# Fitting a nanobody to an acyl carrier protein

This site on an acyl carrier protein from Paenibacillus mixes nonpolar helical surface with acidic side chains and a stretch of extended backbone. A binder must shield the first from water while accommodating the charges and hydrogen-bonding groups beside it.

Target sequence: MDPSQQIRELIIEVTKLEQDTPFSPDLPLSELGLHSMRVVELIVKLETAFDIEISDDVTVEDFQTLQHIISLVEGILNE

Starting nanobody (VHH) sequence: QVQLQESGGGLVQAGGSLRLSCAASGSIVENNPMGWYRQAPGKQRELVAAILSRRGTVYANSVKGRFTISRDNAANTVYLQMNSLKPEDTAVYYCNVLREVRPGIYDSYWGQGTQVTVSS

All structures and binding outcomes here come from computational prediction, not measurement. Numbering runs sequentially along each chain rather than by an antibody scheme. Residues belong to the nanobody unless marked as the target's, and CDR1 to CDR3 are its binding loops. Each round makes its swaps on the running best, initially the starting design, and is compared with it.

## Round 1: alanine in place of Pro33, glutamate in place of Thr57

Pro33 in CDR1 rests on target Val44, and Thr57 in CDR2 hydrogen-bonds to target Asp56. Predicted affinity is about unchanged, so neither swap is kept. Alanine only grazes target Val40 and Val44, while glutamate brings a like charge near target Asp56. The contacts do not explain why this costs so little.

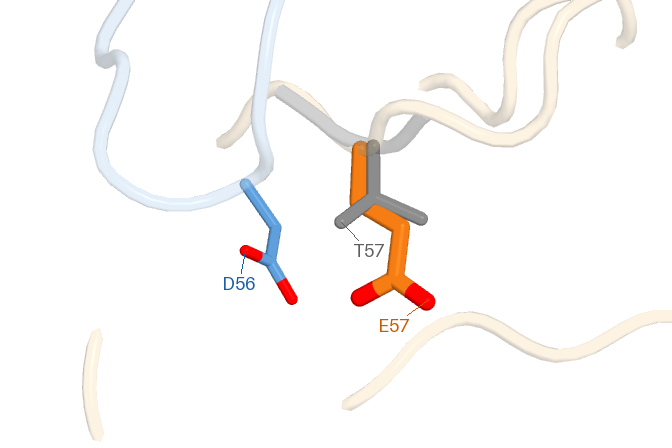
Glutamate in place of Thr57 near target Asp56, with the old side chain gray, the new one orange and target residues blue. The close-ups each come from a single predicted structure, whose polar contacts are dashed; the text counts only contacts that most of the models share.

## Round 2: arginine in place of Val58, leucine in place of Tyr106

Val58 in CDR2 packs against target Ile43, Thr59 and Val60; Tyr106 in CDR3 covers target Glu41, Val44 and Lys45. The pair is computed to be strongly unfavorable, and no reliable complex emerges. Burying a charge among nonpolar groups is a plausible cause, though leucine may contribute.

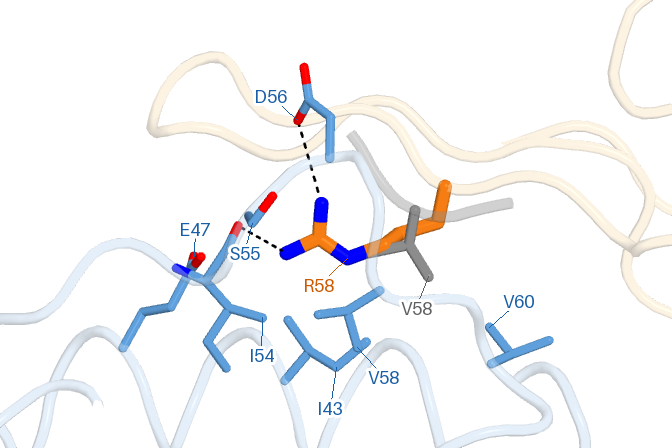
Arginine in place of Val58, with target Ile43, Glu47 and Val60.

## Round 3: phenylalanine in place of Val58, alanine in place of Tyr59

Val58 sits against target Ile43, and its CDR2 neighbor Tyr59 pairs backbones with target Val60. Predicted affinity is far lower, with the binding geometry uncertain. Phenylalanine is nonpolar but may be too bulky; alanine's share cannot be separated.

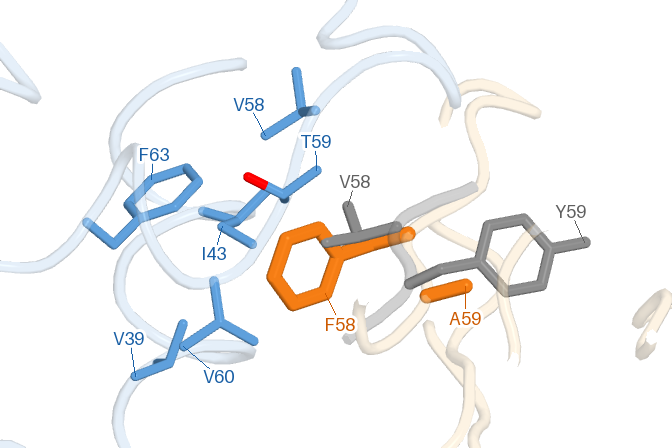
Phenylalanine in place of Val58 and alanine in place of Tyr59, with target Ile43, Thr59 and Val60.

## Round 4: leucine in place of Ile28, serine in place of Tyr59

Ile28 in CDR1 has no lasting target contact, while Tyr59 bonds through its backbone to target Val60. This design is superior by the score and becomes the running best. Leu28 also stays clear of the target, but Ser59 pairs backbones with both target Val58 and Val60. A smaller side chain may let the strands settle together, although neither swap is tested alone.

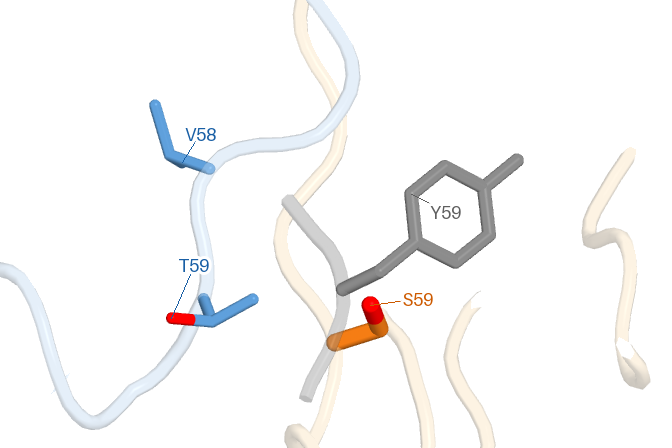
Serine in place of Tyr59, with target Val58 and Thr59.

## Round 5: arginine in place of Gly56, alanine in place of Val58

Gly56 in CDR2 skims target Glu53, Ile54 and Ser55, while Val58 now packs on target Ile43, Val58 and Thr59. Predicted affinity is much lower. Arginine forms a salt bridge with target Glu47 and bonds to the backbone of target Ile54, but alanine scarcely reaches valine's former partners. Lost packing, or the loss of glycine's flexibility, may outweigh the new bonds.

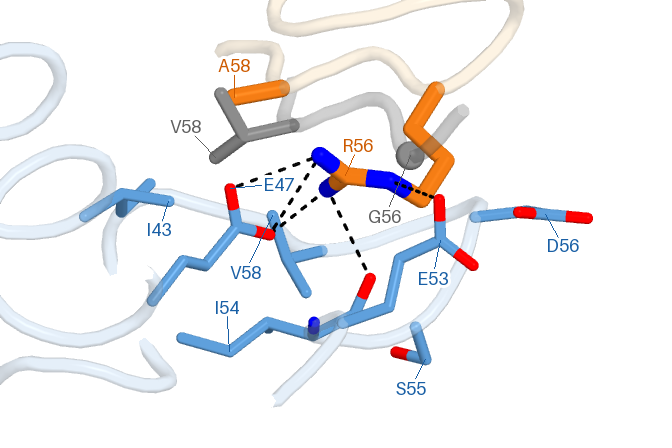
Arginine in place of Gly56 and alanine in place of Val58, with target Ile43, Glu47 and Ile54.

## Round 6: phenylalanine in place of Leu52, glutamine in place of Val58

Leu52, also in CDR2, shares target Ile43 with Val58. The result is far inferior by the score and has no dependable placement on the target. A ring may crowd this patch, and a buried amide would probably lack hydrogen-bond partners.

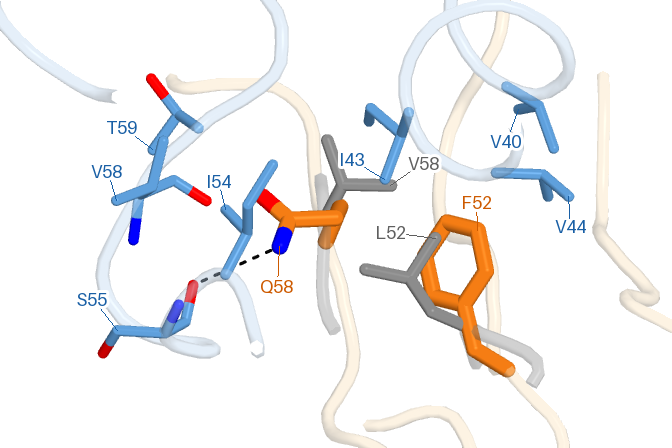
Phenylalanine in place of Leu52 and glutamine in place of Val58, with target Ile43, Ile54 and Val58.

## Round 7: serine in place of Pro33, lysine in place of Arg55

Pro33 lies on target Val44, and Arg55 in CDR2 just brushes target Glu53. The swaps are computed to be roughly neutral, and the running best stands. Serine lightly touches target Val40 and Val44, and lysine keeps arginine's charge and marginal contact. Both positions appear peripheral.

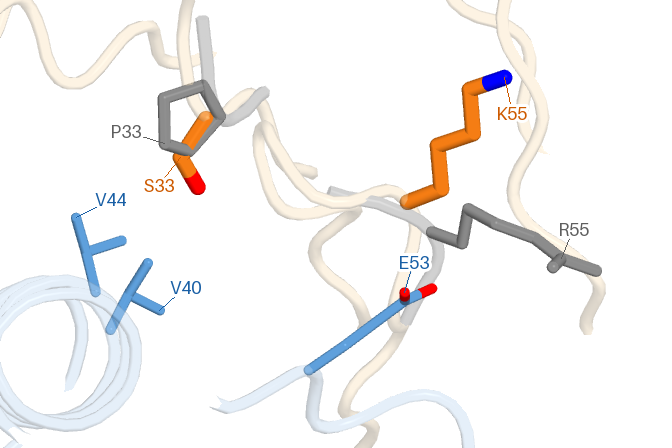
Serine in place of Pro33 and lysine in place of Arg55, with target Val40, Val44 and Glu53.

## Round 8: glycine in place of Arg54

Arg54 in CDR2 packs on target Glu47 and Glu53, forms a salt bridge with target Asp51 and bonds to the backbone of target Ile52. Predicted affinity is higher, and the swap is carried forward. Glycine makes no persistent contact, but Thr57 gains a backbone-to-backbone bond with target Asp56. Exposed salt bridges often contribute little because water competes for the charges, and glycine may free the loop to align with the target's backbone.

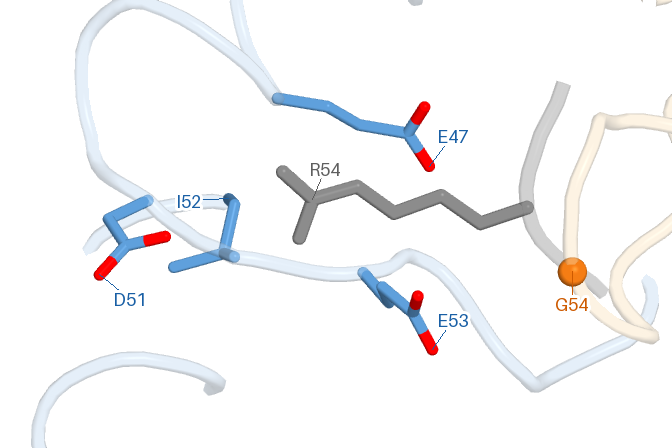
Glycine in place of Arg54, with target Glu47, Asp51, Ile52 and Glu53.

## Round 9: leucine in place of Gly104

The backbone of Gly104 in CDR3 hydrogen-bonds to target Lys45. This swap is computed to be unfavorable and is dropped. Leucine retains the bond and adds packing on target Thr48, but Thr57 loses its backbone pairing with target Asp56. Bulk at this edge may shift the whole nanobody.

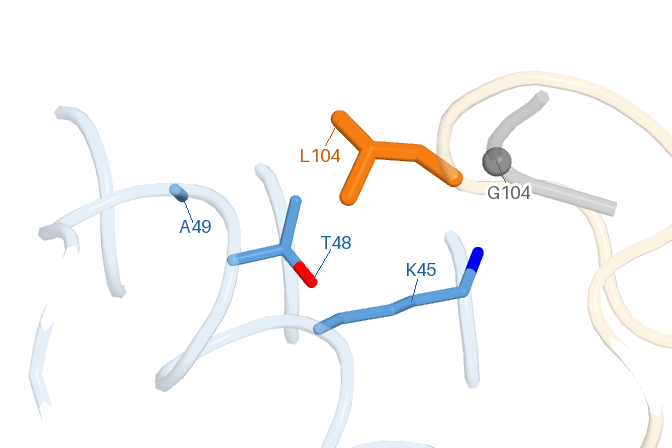
Leucine in place of Gly104, with target Lys45, Thr48 and Ala49.

## Round 10: valine in place of Gly56, tyrosine in place of Val58

Gly56 grazes target Ile54, Ser55 and Asp56, while Val58 nestles against target Ile43, Val58 and Thr59. Predicted affinity is far lower, and no trustworthy complex forms. Both swaps add volume where the chains probably need to approach closely.

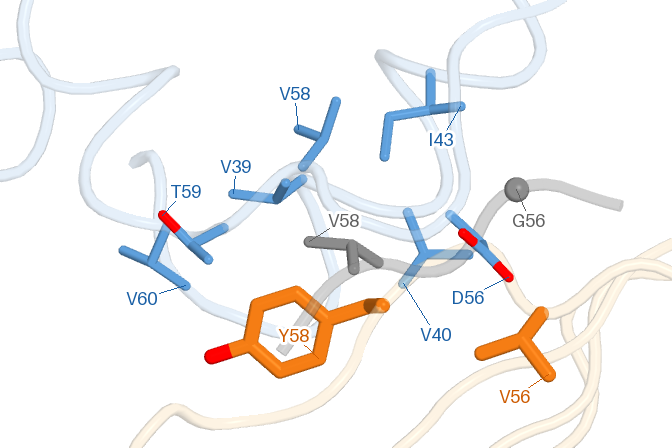
Valine in place of Gly56 and tyrosine in place of Val58, with target Ile43, Asp56 and Val58.

## Round 11: valine in place of Gly56, isoleucine in place of Leu98

Gly56 makes only glancing contact around target Ile54, and Leu98 in CDR3 packs on target Val40 and Glu41. By the score, this design is greatly inferior. Valine presses on target Glu53 and Ile54, isoleucine reaches only target Val40, and Thr57's backbone pairing with target Asp56 disappears. Both newcomers branch close to the backbone, which may restrict their loops.

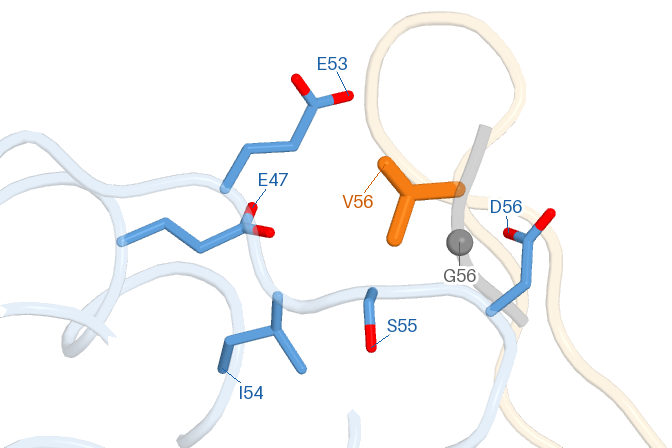
Valine in place of Gly56, with target Glu53, Ile54 and Asp56.

## Round 12: serine in place of Leu52, phenylalanine in place of Gly104

Leu52 covers target Ile43 and Ile54, and Gly104 bonds to target Lys45. The combination is computed to be highly unfavorable, leaving the binding mode unresolved. Serine would uncover two nonpolar residues, while phenylalanine adds bulk where leucine was unhelpful. Either could be responsible.

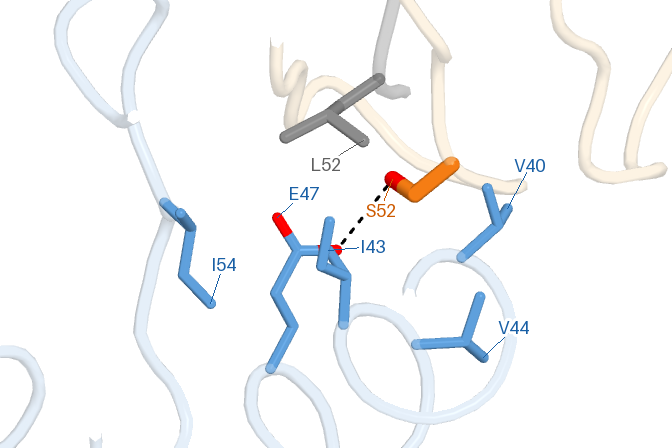
Serine in place of Leu52, with target Ile43 and Ile54.

## Round 13: threonine in place of Gly56, valine in place of Tyr106

Gly56 skirts target Ile54 to Asp56, and Tyr106 lies across target Val44 and Lys45. Predicted affinity is much lower. Threonine hydrogen-bonds to target Glu47 and the backbone of target Ile54, but valine merely brushes target Glu41, and Thr57 loses its bonds to target Asp56 and Asp57. The new polar contacts seem a poor exchange for lost packing and pairing.

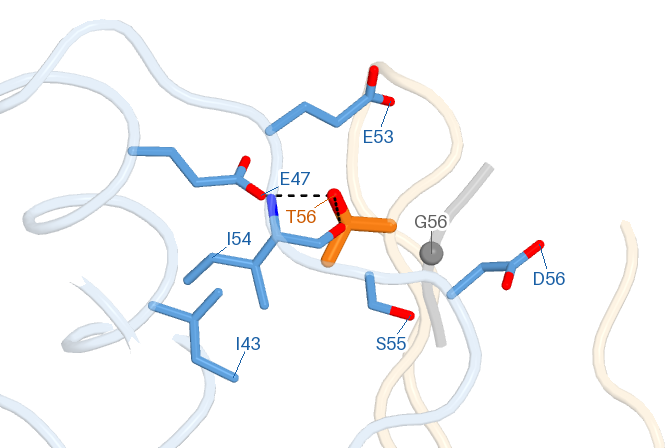
Threonine in place of Gly56, with target Glu47, Ile54 and Asp56.

## Round 14: phenylalanine in place of Leu98, asparagine in place of Ser108

Leu98 touches target Val40 and Glu41; Ser108, also in CDR3, has no stable contact. The pair is computed to be favorable and enters the running best. Phenylalanine extends the packing to target Val44, though Gly104 and Tyr106 let go of target Lys45. Asn108 stays off the interface, so broader coverage by the ring is the likelier explanation, but it is not isolated.

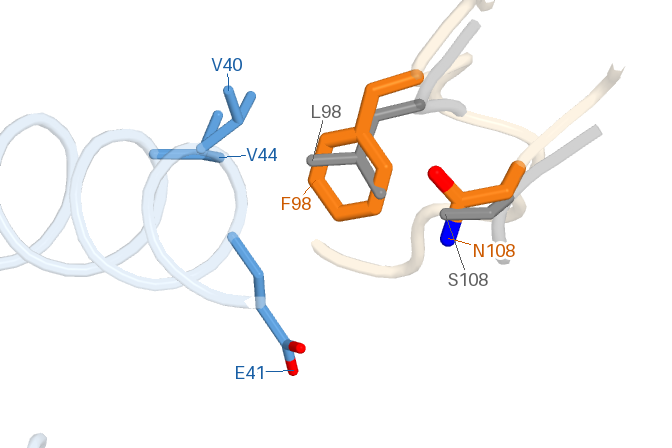
Phenylalanine in place of Leu98 and asparagine in place of Ser108, with target Val40, Glu41 and Val44.

## Round 15: arginine in place of Gly54, tyrosine in place of Ser59

Gly54 hardly meets target Glu53, and Ser59 pairs with target Val58 and Val60. Restoring the two original residues gives lower predicted affinity. Tyrosine keeps both backbone bonds, so serine is not required for them. Arg54 packs on target Glu53, and Arg55 gains a salt bridge there, but Gly56 and Thr57 lose backbone bonds to target Ile54 and Asp56. As in round 8, pairing seems to matter more than an exposed salt bridge.

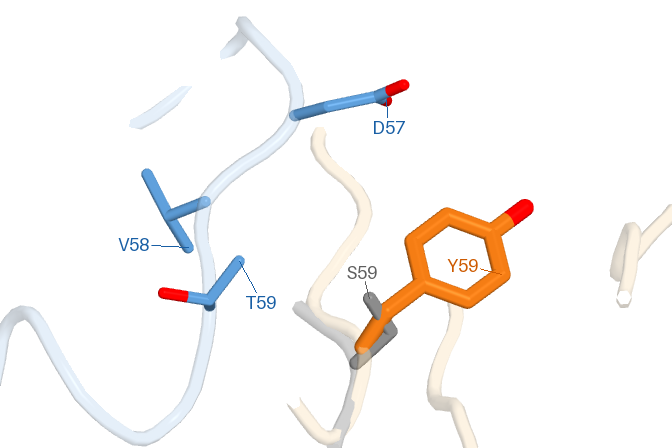
Tyrosine in place of Ser59, with target Asp57, Val58 and Thr59.

## Round 16: leucine in place of Tyr106

Tyr106 now packs on target Val44. The variant is inferior by the score. Leucine touches target Glu41 and Val44, but Phe98 loses target Val44 and Pro33 loses target Val40. Tyrosine's ring may help position its neighbors on the helix.

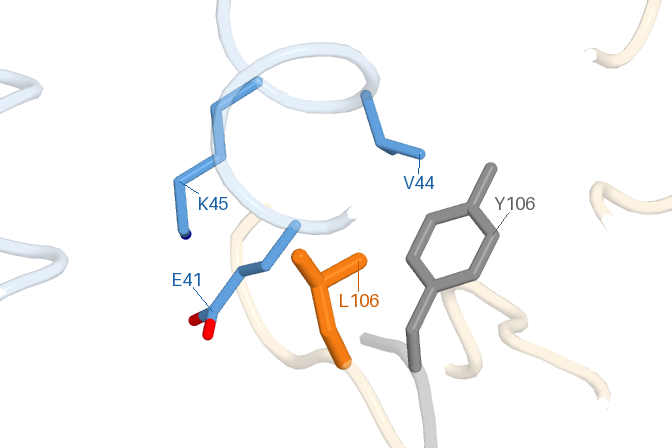
Leucine in place of Tyr106, with target Glu41, Val44 and Lys45.

## Round 17: isoleucine in place of Leu52, leucine in place of Tyr106

Leu52 rests on target Ile43 and Ile54, and Tyr106 on target Val44. Predicted affinity is far lower. Both replacements keep those partners, yet Gly56 and Thr57 lose their backbone bonds to target Ile54 and Asp56. Since Leu106 alone costs less, isoleucine probably adds harm, perhaps because its different branching displaces the loop.

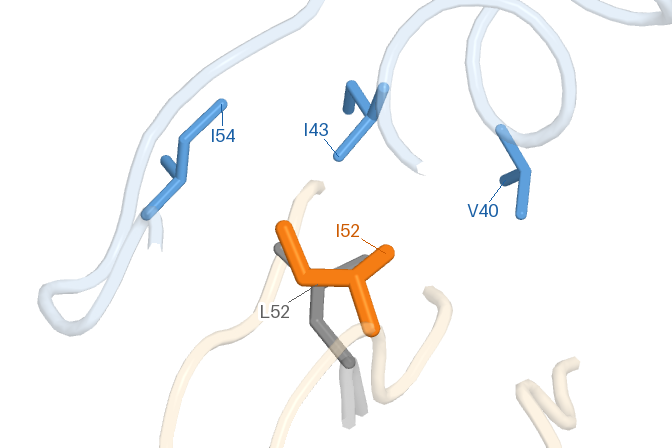
Isoleucine in place of Leu52, with target Val40, Ile43 and Ile54.

## Round 18: asparagine in place of Ser59, tryptophan in place of Phe98

Ser59 bonds to the backbone of target Val58 and Val60, and Phe98 spans target Val40, Glu41 and Val44. These swaps are computed to be strongly unfavorable. Asparagine preserves the bonds, but tryptophan misses target Val44, and the Gly56 and Thr57 pairing with target Ile54 and Asp56 breaks again. The larger ring may not fit, though asparagine could share the blame.

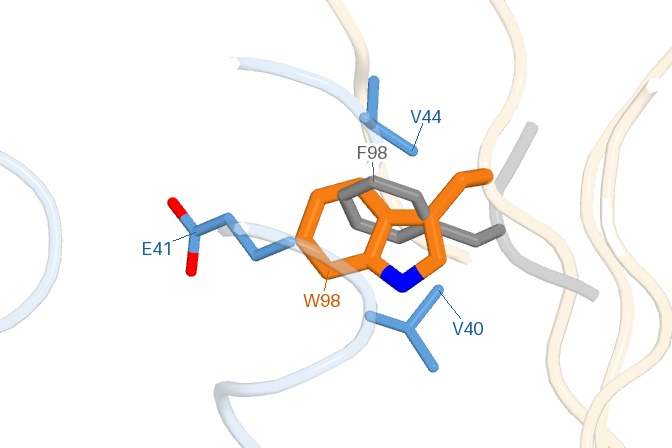
Tryptophan in place of Phe98, with target Val40, Glu41 and Val44.

## The resulting design

The overall best comes from round 14 and carries Leu28, Gly54, Ser59, Phe98 and Asn108. Its interface is modelled with confidence, and its predicted affinity is far higher than the starting design's.

Final sequence: QVQLQESGGGLVQAGGSLRLSCAASGSLVENNPMGWYRQAPGKQRELVAAILSGRGTVSANSVKGRFTISRDNAANTVYLQMNSLKPEDTAVYYCNVFREVRPGIYDNYWGQGTQVTVSS

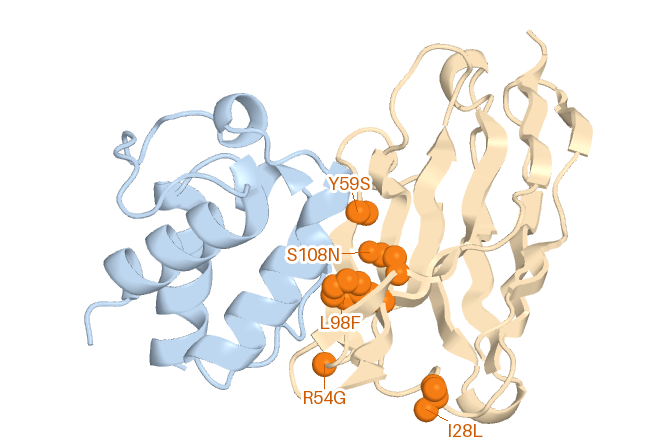
The final complex, with the target pale blue, the nanobody pale orange and side chains that differ from the start as orange spheres.

## What this target wants

The predictions favor a CDR2 that lies along the target as a partner strand, with Gly56, Thr57 and Ser59 bonding to the backbone of target Ile54, Asp56, Val58 and Val60. Glycine is preferred at position 54, and a small residue may help at 59. Leu52 and Val58 supply modestly sized nonpolar side chains against target Ile43. Every design that replaces Leu52, Gly56 or Val58 is far inferior by the score, although each also carries a second swap.

On the target's helix, the predictions favor aromatic cover: Phe98 over target Val40, Glu41 and Val44, with Tyr106 alongside. Framework residues complete the surface, with Tyr37, Arg45 and Trp110 on target Met37, Leu47 on target Ser36, and Asn61 and Lys64 around target Thr59. Positions 33 and 55 appear tolerant.

The changes to avoid, by these predictions, are added bulk at 56, 58 or 104, smaller aliphatic residues at 106, probably tryptophan at 98, and salt bridges gained at the expense of backbone pairing or nonpolar fit.